# Reading a minibinder's interface with an archaeal phospholipid-binding protein

The surface this binder covers is made almost entirely of loops. Prolines, glycine and phenylalanines offer nonpolar contacts and accessible backbone, flanked by an aspartate on one side and a lysine and an arginine on the other. It belongs to an archaeal phospholipid-binding protein of the PBP family.

Target sequence: MLVSSVFKNEEVIPLQYTCEGKDVSPPLKWERVPGSVTYAIIVEDPDAPGGTFVHWVIYNVKVNELPEGIEKREKTQYGLQGLNDFGKIGYNGPCPPKGHGYHRYYFNVYALNTELSLRALKRVSAEELRDAMEGHVIAVGNLMGKYRRD

The binder is a helical miniprotein of 71 residues, whose second helix lies across this surface.

Starting design: SMVERFAKELKKIKDEPGEIEIVLPYIVPYVRKNKLTKEERKLLRKALKEVQDKVGPGGPDEIRRRLKEQE

Computed backbone of the complex, before any changes:
Amino acid sequence: MLVSSVFKNEEVIPLQYTCEGKDVSPPLKWERVPGSVTYAIIVEDPDAPGGTFVHWVIYNVKVNELPEGIEKREKTQYGLQGLNDFGKIGYNGPCPPKGHGYHRYYFNVYALNTELSLRALKRVSAEELRDAMEGHVIAVGNLMGKYRRD
Amino acid sequence: SMVERFAKELKKIKDEPGEIEIVLPYIVPYVRKNKLTKEERKLLRKALKEVQDKVGPGGPDEIRRRLKEQE
């Protein structure tokens, strides 16, 4: 499954999608997967100090693209958003500590054969989303961008 | 150890509130996922105390709560 944005795989993420700019989500497009019912996205930095750091959780997406700047709230017209590791709802961009060099940011897209029912839960974590996806993932794709602060 | 690296990083940036606010969230997932030793908890509490007056209450307080839960 091909995943695309306004930056190519392995490119530096444009400033506006990072903590040093507007801190808004980039636009995403991916290939429609036959048999998919919904899509889920987890954006994460495996290079973060202390372990993998989650930047975005959004699920029950029923289209194969997202516009730039998804509103930072649980319910959106595109899907349901959960908590990132900043403790906030929605997207927060790359913000690696100064001097750590480039961190890799994986925009992972999961094609699911079901709509997920994370019933009555607010502030869904990436861990909770992964648990709910278990047994339902029919395809995975990613786009990796990098970013550093000097 | 990772806790020593966090403490060293916080000390390095102690006069930069914006940078402290960036580093603190990285500590939370680590403390959530790992049992720290008594010495590690003491070291981290000391480092947090040195920066707590520079930042808002959310970050340092969350880490302290998680450290206390491990005692």
């Amino acid at each position: 499954m091909l995943v695309s944005s306004v930056f190519k795989n392995e490119e530096v993420i444009p400033l506006q999608y990072t903590c040093e700019g507007k801190d808004v989500s980039p636009p995403l497009k991916w290939e429609r997967v036959p048999g998919s019912v919904t899509y889920a996205i987890i954006v994460e930095d495996p290079d973060a100090p202390g372990g993998t750091f989650v930047h975005w959780v959004i699920y029950n997406v029923k289209v194969n693209e997202l516009p730039e700047g998804i509103e930072k709230r649980e319910k959106t017209q595109y899907g349901l958003q959960g908590l990132n590791d900043f403790g906030k709802i929605g997207y927060n961009g790359p913000c690696p500590p100064k001097g750590h060099g480039y961190h890799r940011y994986y925009f992972n897209v999961y094609a699911l054969n079901t709509e997920l029912s994370l019933r009555a839960l607010k502030r869904v974590s990436a861990e909770e989303l992964r648990d709910a996806m278990e047994g339902h993932v029919i395809a995975v794709g990613n786009l990796m961008g990098k970013y550093r602060r000097d | 150890s990772m806790v020593e690296r966090f403490a060293k990083e916080l000390k390095k940036i102690k006069d930069e509130p914006g940078e402290i606010e960036i580093v603190l969230p990285y500590i939370v997932p680590y403390v959530r996922k790992n049992k720290l030793t008594k010495e590690e908890r003491k070291l981290l509490r000391k480092a947090l105390k040195e920066v707590q007056d520079k930042v808002g209450p959310g970050g340092p307080d969350e880490i302290r709560r998680r450290l206390k839960e491990q005692e």

Each round makes one or more replacements in the binder and is compared with the running best. All structures and outcomes here come from computation, and none has been measured in the laboratory.

## Along the second helix

Round 1. What does Glu19Ser do to the starting design?

Result: Predicted affinity decreases sharply. The binder's Glu19 lies against the target's Lys98 and forms salt bridges with it and with Arg149. With serine, the binder cannot be placed reliably, probably because a short, neutral side chain cannot pair with those positive charges.

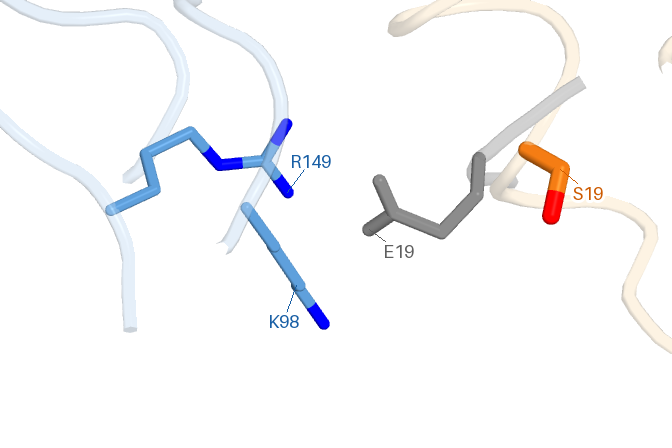
Glu19Ser beside target Lys98 and Arg149, with the old side chain gray, the new one orange and target residues blue, as in all the close-ups. Only one of the repeated predictions is pictured each time, with dashes for its possible hydrogen bonds; the text counts only contacts that most of the models share.

Round 2. How does Tyr30Asp fare, farther along the helix?

Result: It underperforms badly in silico. The binder's Tyr30 rests on the target's Gly50, whereas the variant has no dependable binding position. Glycine leaves its backbone open to a flat ring, and a small, charged aspartate is presumably a poor cover for it.

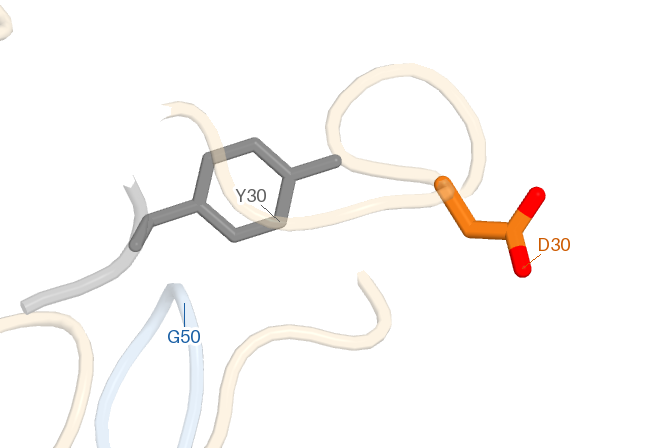
Tyr30Asp near target Gly50, with the variant laid onto the earlier design's pose.

Round 3. What follows from Tyr26Phe, which removes a hydroxyl group?

Result: The modelled interface deteriorates, and the starting design remains the running best. Both rings nestle among the target's Ala48, Pro49, Phe53 and Pro97, but only tyrosine hydrogen-bonds to the backbone of target Cys95. Since the ring contacts survive, that bond is the likely difference.

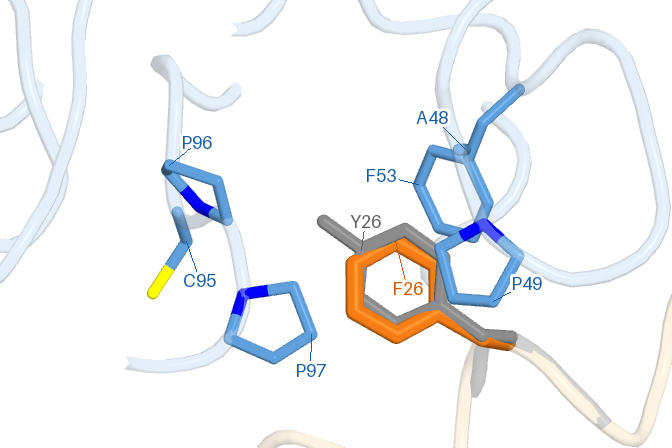
Tyr26Phe among target Ala48, Pro49, Phe53, Cys95 and Pro97.

Round 4. What happens when Glu21Gln and Lys33Arg are made together?

Result: Predicted affinity increases, and both replacements enter the running best. Binder position 21 has no lasting contact with the target before or after. Lys33 only grazes the target's Thr52, while Arg33 hydrogen-bonds to that residue's backbone and forms a salt bridge with target Asp85. Arginine's broad guanidinium group can serve several partners, making it the plausible cause, although neither replacement is tested alone.

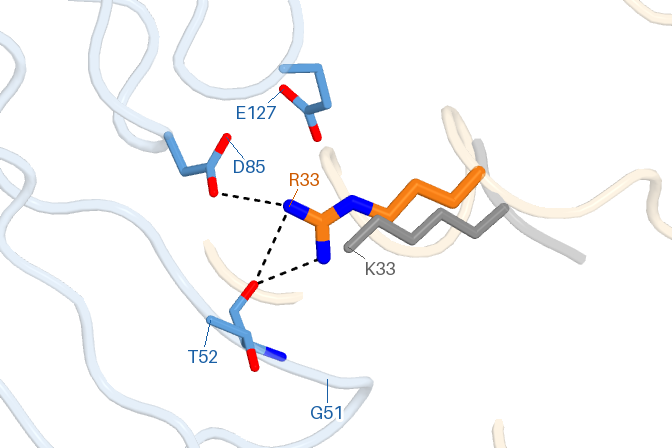
Lys33Arg with target Gly51, Thr52, Asp85 and Glu127.

## Around the target's glycine loop and aspartate

Round 5. How does the design respond to Tyr26Ile?

Result: It is far less likely to bind, by the model. No trustworthy arrangement of the complex emerges. Isoleucine is hydrophobic, but being short and branched, it probably cannot span the target's Pro49, Phe53 and Pro97 as the ring does, and it has no hydroxyl for the Cys95 backbone.

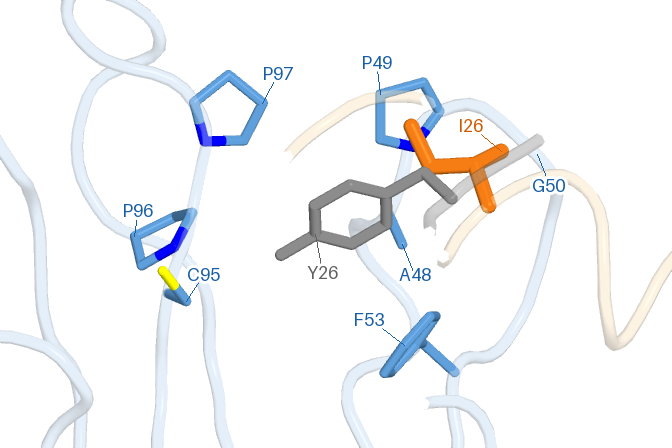
Tyr26Ile among target Ala48, Pro49, Phe53, Cys95 and Pro97.

Round 6. What comes of pairing Met2Ala, in the first helix, with Tyr30Gly?

Result: The pair underperforms by a wide margin in silico. Both original side chains lean on the target's Gly50, and without them the binder's placement is uncertain. Uncovering that loop may be responsible, and glycine may also loosen the helix, but the two effects cannot be separated here.

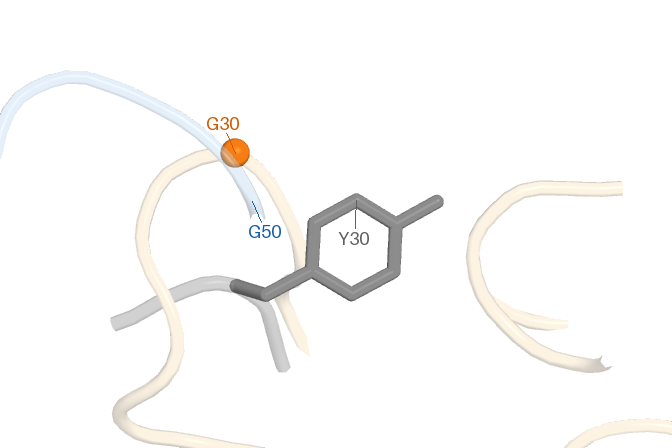
Tyr30Gly near target Gly50, with the variant superimposed on the earlier design's pose.

Round 7. And if Tyr30Gly is combined with Arg32Met?

Result: Predicted affinity falls steeply. In the running best, Tyr30 covers target Gly50 and Arg32 forms a salt bridge with target Asp85. The variant has neither the ring nor the charge, and it finds no convincing position. Either loss could contribute.

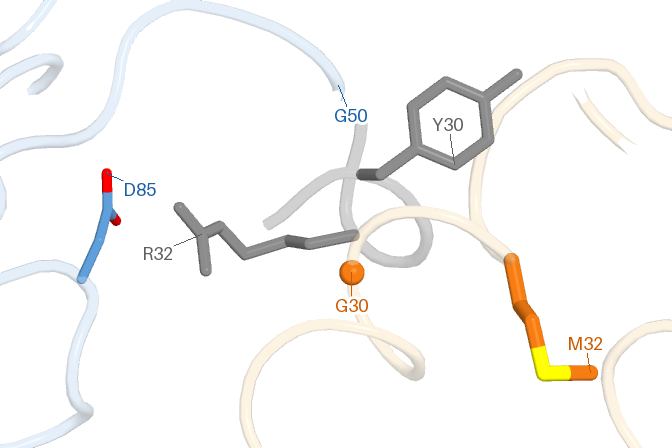
Tyr30Gly and Arg32Met near target Gly50 and Asp85, overlaid on the earlier design's pose.

## The basic patch and its neighbours

Round 8. What is the effect of Glu19Asp?

Result: It is expected to hurt greatly. Glutamate reaches the target's Lys98 and Arg149, while the aspartate variant cannot be docked with any certainty. The charge is the same and the side chain is one methylene shorter, which suggests that reach matters. Aspartate's lower preference for helices may add to the cost.

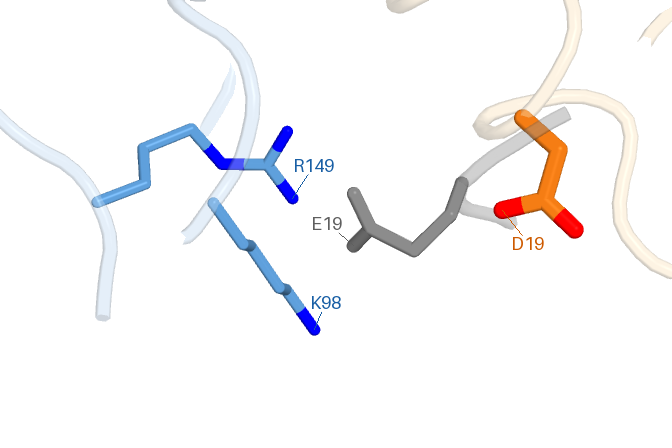
Glu19Asp beside target Lys98 and Arg149.

Round 9. Where do Glu19Trp and Pro25Asn take the design?

Result: By the model, binding becomes much less likely. Tryptophan cannot reproduce Glu19's salt bridges, and polar asparagine seems a poor substitute where Pro25 meets the target's Phe53 and Phe86. With no reliable structure for the complex and two simultaneous changes, these remain inferences.

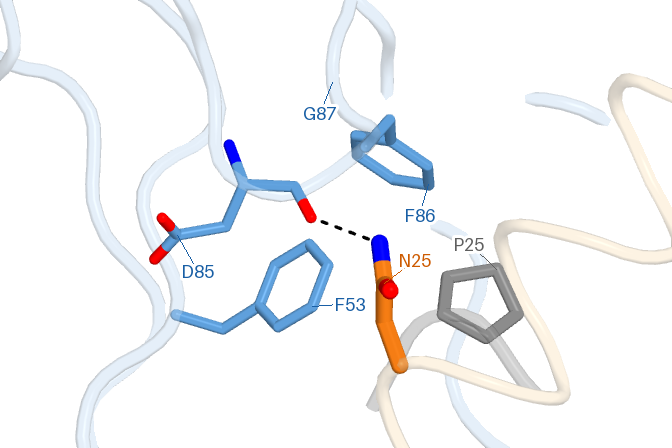
Pro25Asn near target Phe53, Asp85, Phe86 and Gly87.

Round 10. What do Phe6Tyr and Ile22Tyr do together?

Result: The modelled interface deteriorates severely. The binder's Phe6 touches target Pro49, but Tyr6 holds no steady contact. Tyr22 keeps isoleucine's contacts with target Cys95 and Arg149 and adds a hydrogen bond to the latter. The binder also sits differently, perhaps to accommodate the extra bulk, so a new hydrogen bond need not mean a better overall fit.

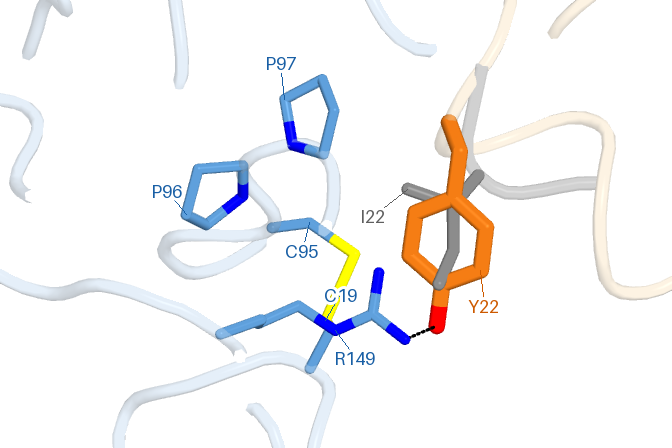
Ile22Tyr with target Cys19, Cys95, Pro96, Pro97 and Arg149.

Round 11. How does Glu19Arg compare with the running best?

Result: It underperforms heavily in silico, so the round 4 design stands. A positive side chain replaces the partner of target Lys98 and Arg149, and no clear binding mode remains. Repulsion is plausible, though the simplest reading of all the variants at this position is that it needs both glutamate's charge and its length.

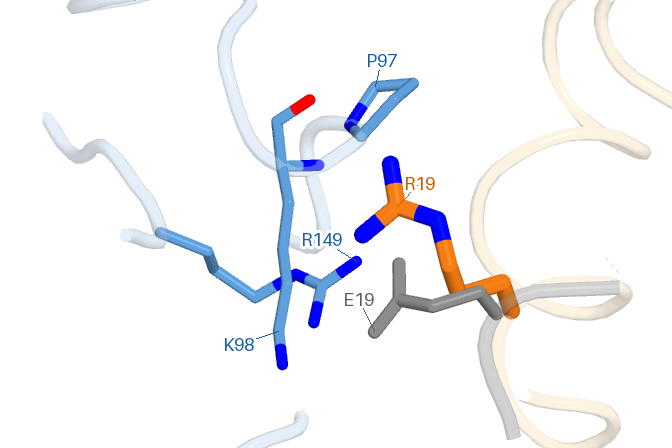
Glu19Arg near target Pro97, Lys98 and Arg149, with the variant laid onto the earlier design's pose.

## The first helix and the centre of the site

Round 12. What does Met2Gln bring?

Result: Predicted affinity increases greatly, and Gln2 joins the running best. Like methionine, it lies against target Gly50, while elsewhere the binder's Pro25 loses touch with target Phe53. These contacts do not explain so large a gain, although a polar amide may suit exposed loop backbone better than methionine does.

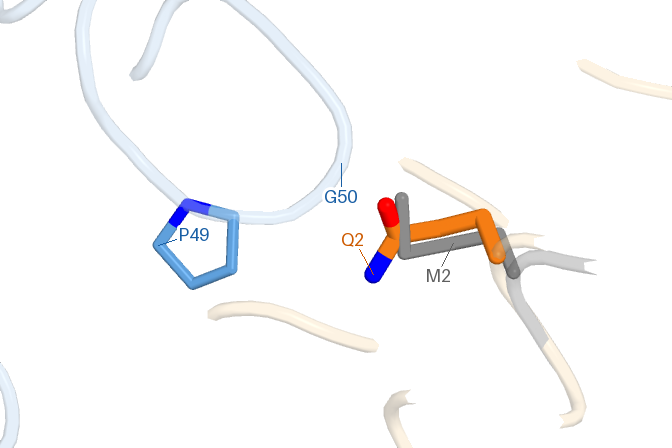
Met2Gln beside target Pro49 and Gly50.

Round 13. With Gln2 in place, what does Tyr26Phe do?

Result: The modelled interface deteriorates markedly. The ring keeps its nonpolar neighbours and the binder's Pro25 regains target Phe53, but the hydrogen bond to the target's Cys95 backbone disappears. A penalty in two backgrounds strengthens the case for the hydroxyl.

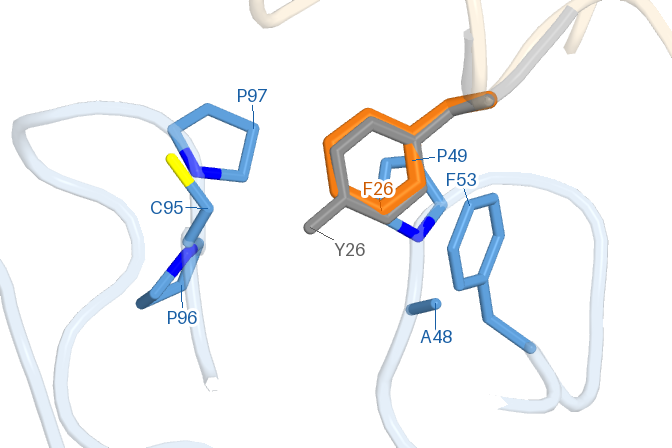
Tyr26Phe surrounded by target Ala48, Pro49, Phe53, Cys95 and Pro97.

Round 14. What about Glu9Ile, in the first helix?

Result: This replacement is expected to hurt and is not kept. Glu9 brushes the target's Pro97 and His100, whereas isoleucine brushes only His100, and the binder's Phe6 gains contact with target Gly50. Such small shifts give no clear explanation. A hydrophobic side chain may simply find too little to bury at this rim.

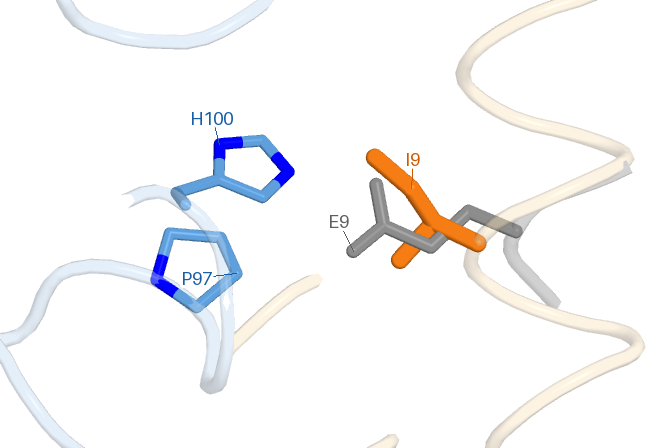
Glu9Ile near target Pro97 and His100.

Round 15. How does Pro29Ala, within the second helix, turn out?

Result: It outperforms the running best in silico and is carried forward. Proline contacts target Phe53 and Asp85, and alanine keeps only Phe53. The binder's Glu19 trades its salt bridge with target Lys98 for a hydrogen bond to that residue's backbone, and Ile22 parts from target Arg149. Alanine restores a backbone NH, so a more regular helix may account for the gain.

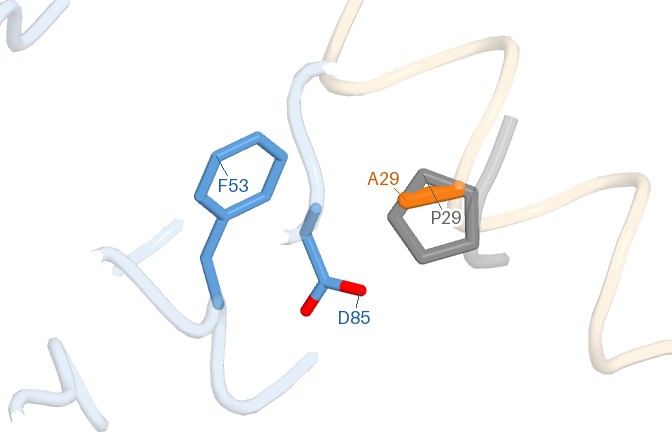
Pro29Ala beside target Phe53 and Asp85.

## The rim and the third helix

Round 16. What is the outcome of Glu9Lys with Ile22Met?

Result: Predicted affinity decreases substantially, and neither is kept. Glu9 skims the target's Pro97, Lys98 and His100, while Lys9 skims only Lys98. Met22 retains the contact with target Cys95. The binder's Val23 loses target Pro97, and Glu19 reverts from the backbone bond to the salt bridge with Lys98. Like charges meeting or disturbed packing could each be responsible.

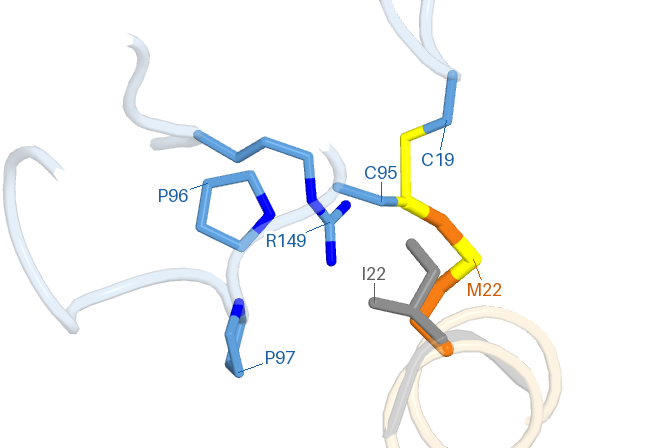
Ile22Met with target Cys19, Cys95, Pro96, Pro97 and Arg149.

Round 17. What does Leu43Ala, in the third helix, do?

Result: Predicted affinity is essentially unchanged, and the running best keeps its leucine. Neither side chain has a lasting contact with the target. The binder's Glu19 again swaps its backbone bond for the salt bridge with target Lys98, suggesting that this exchange alone matters little.

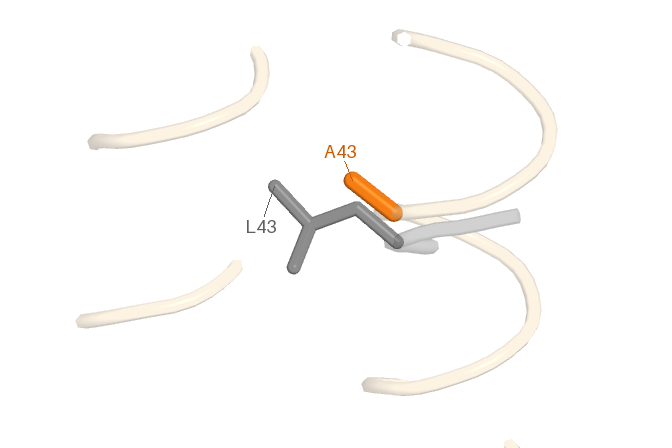
Leu43Ala, with no target residue close enough to be drawn.

## The whole interface

The overall best is the round 15 design, carrying Met2Gln, Glu21Gln, Pro29Ala and Lys33Arg. It far outperforms the start in silico, and its interface is modelled with confidence. In this structure, Gln2 also hydrogen-bonds to the backbone of target Gly50.

Final design: SQVERFAKELKKIKDEPGEIQIVLPYIVAYVRRNKLTKEERKLLRKALKEVQDKVGPGGPDEIRRRLKEQE

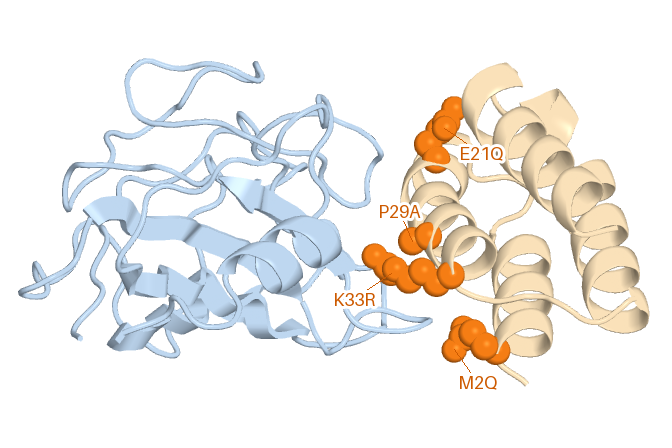
The final complex, with the target pale blue, the binder pale orange and the side chains that differ from the start as orange spheres.

What, then, does this target want from a binder? The predictions favor a helix with tyrosine at position 26, its ring among the target's Ala48, Pro49, Phe53 and Pro97 and its hydroxyl on the Cys95 backbone. At one end, they favor glutamate at 19, reaching target Lys98 and Arg149. At the other, they favor tyrosine at 30 over target Gly50 and arginines at 32 and 33 facing target Asp85, although those two positions are only changed alongside others. Glutamine suits position 2 and alanine suits 29, while the binder's Phe6, Ile22, Val23 and Pro25 supply the surrounding nonpolar contacts.

The predictions argue against shortening, neutralizing or reversing the acid at 19, removing either tyrosine ring, or dropping the hydroxyl at 26. They also advise caution with isoleucine or lysine at 9 and with longer side chains at 22, though much of that evidence comes from paired replacements.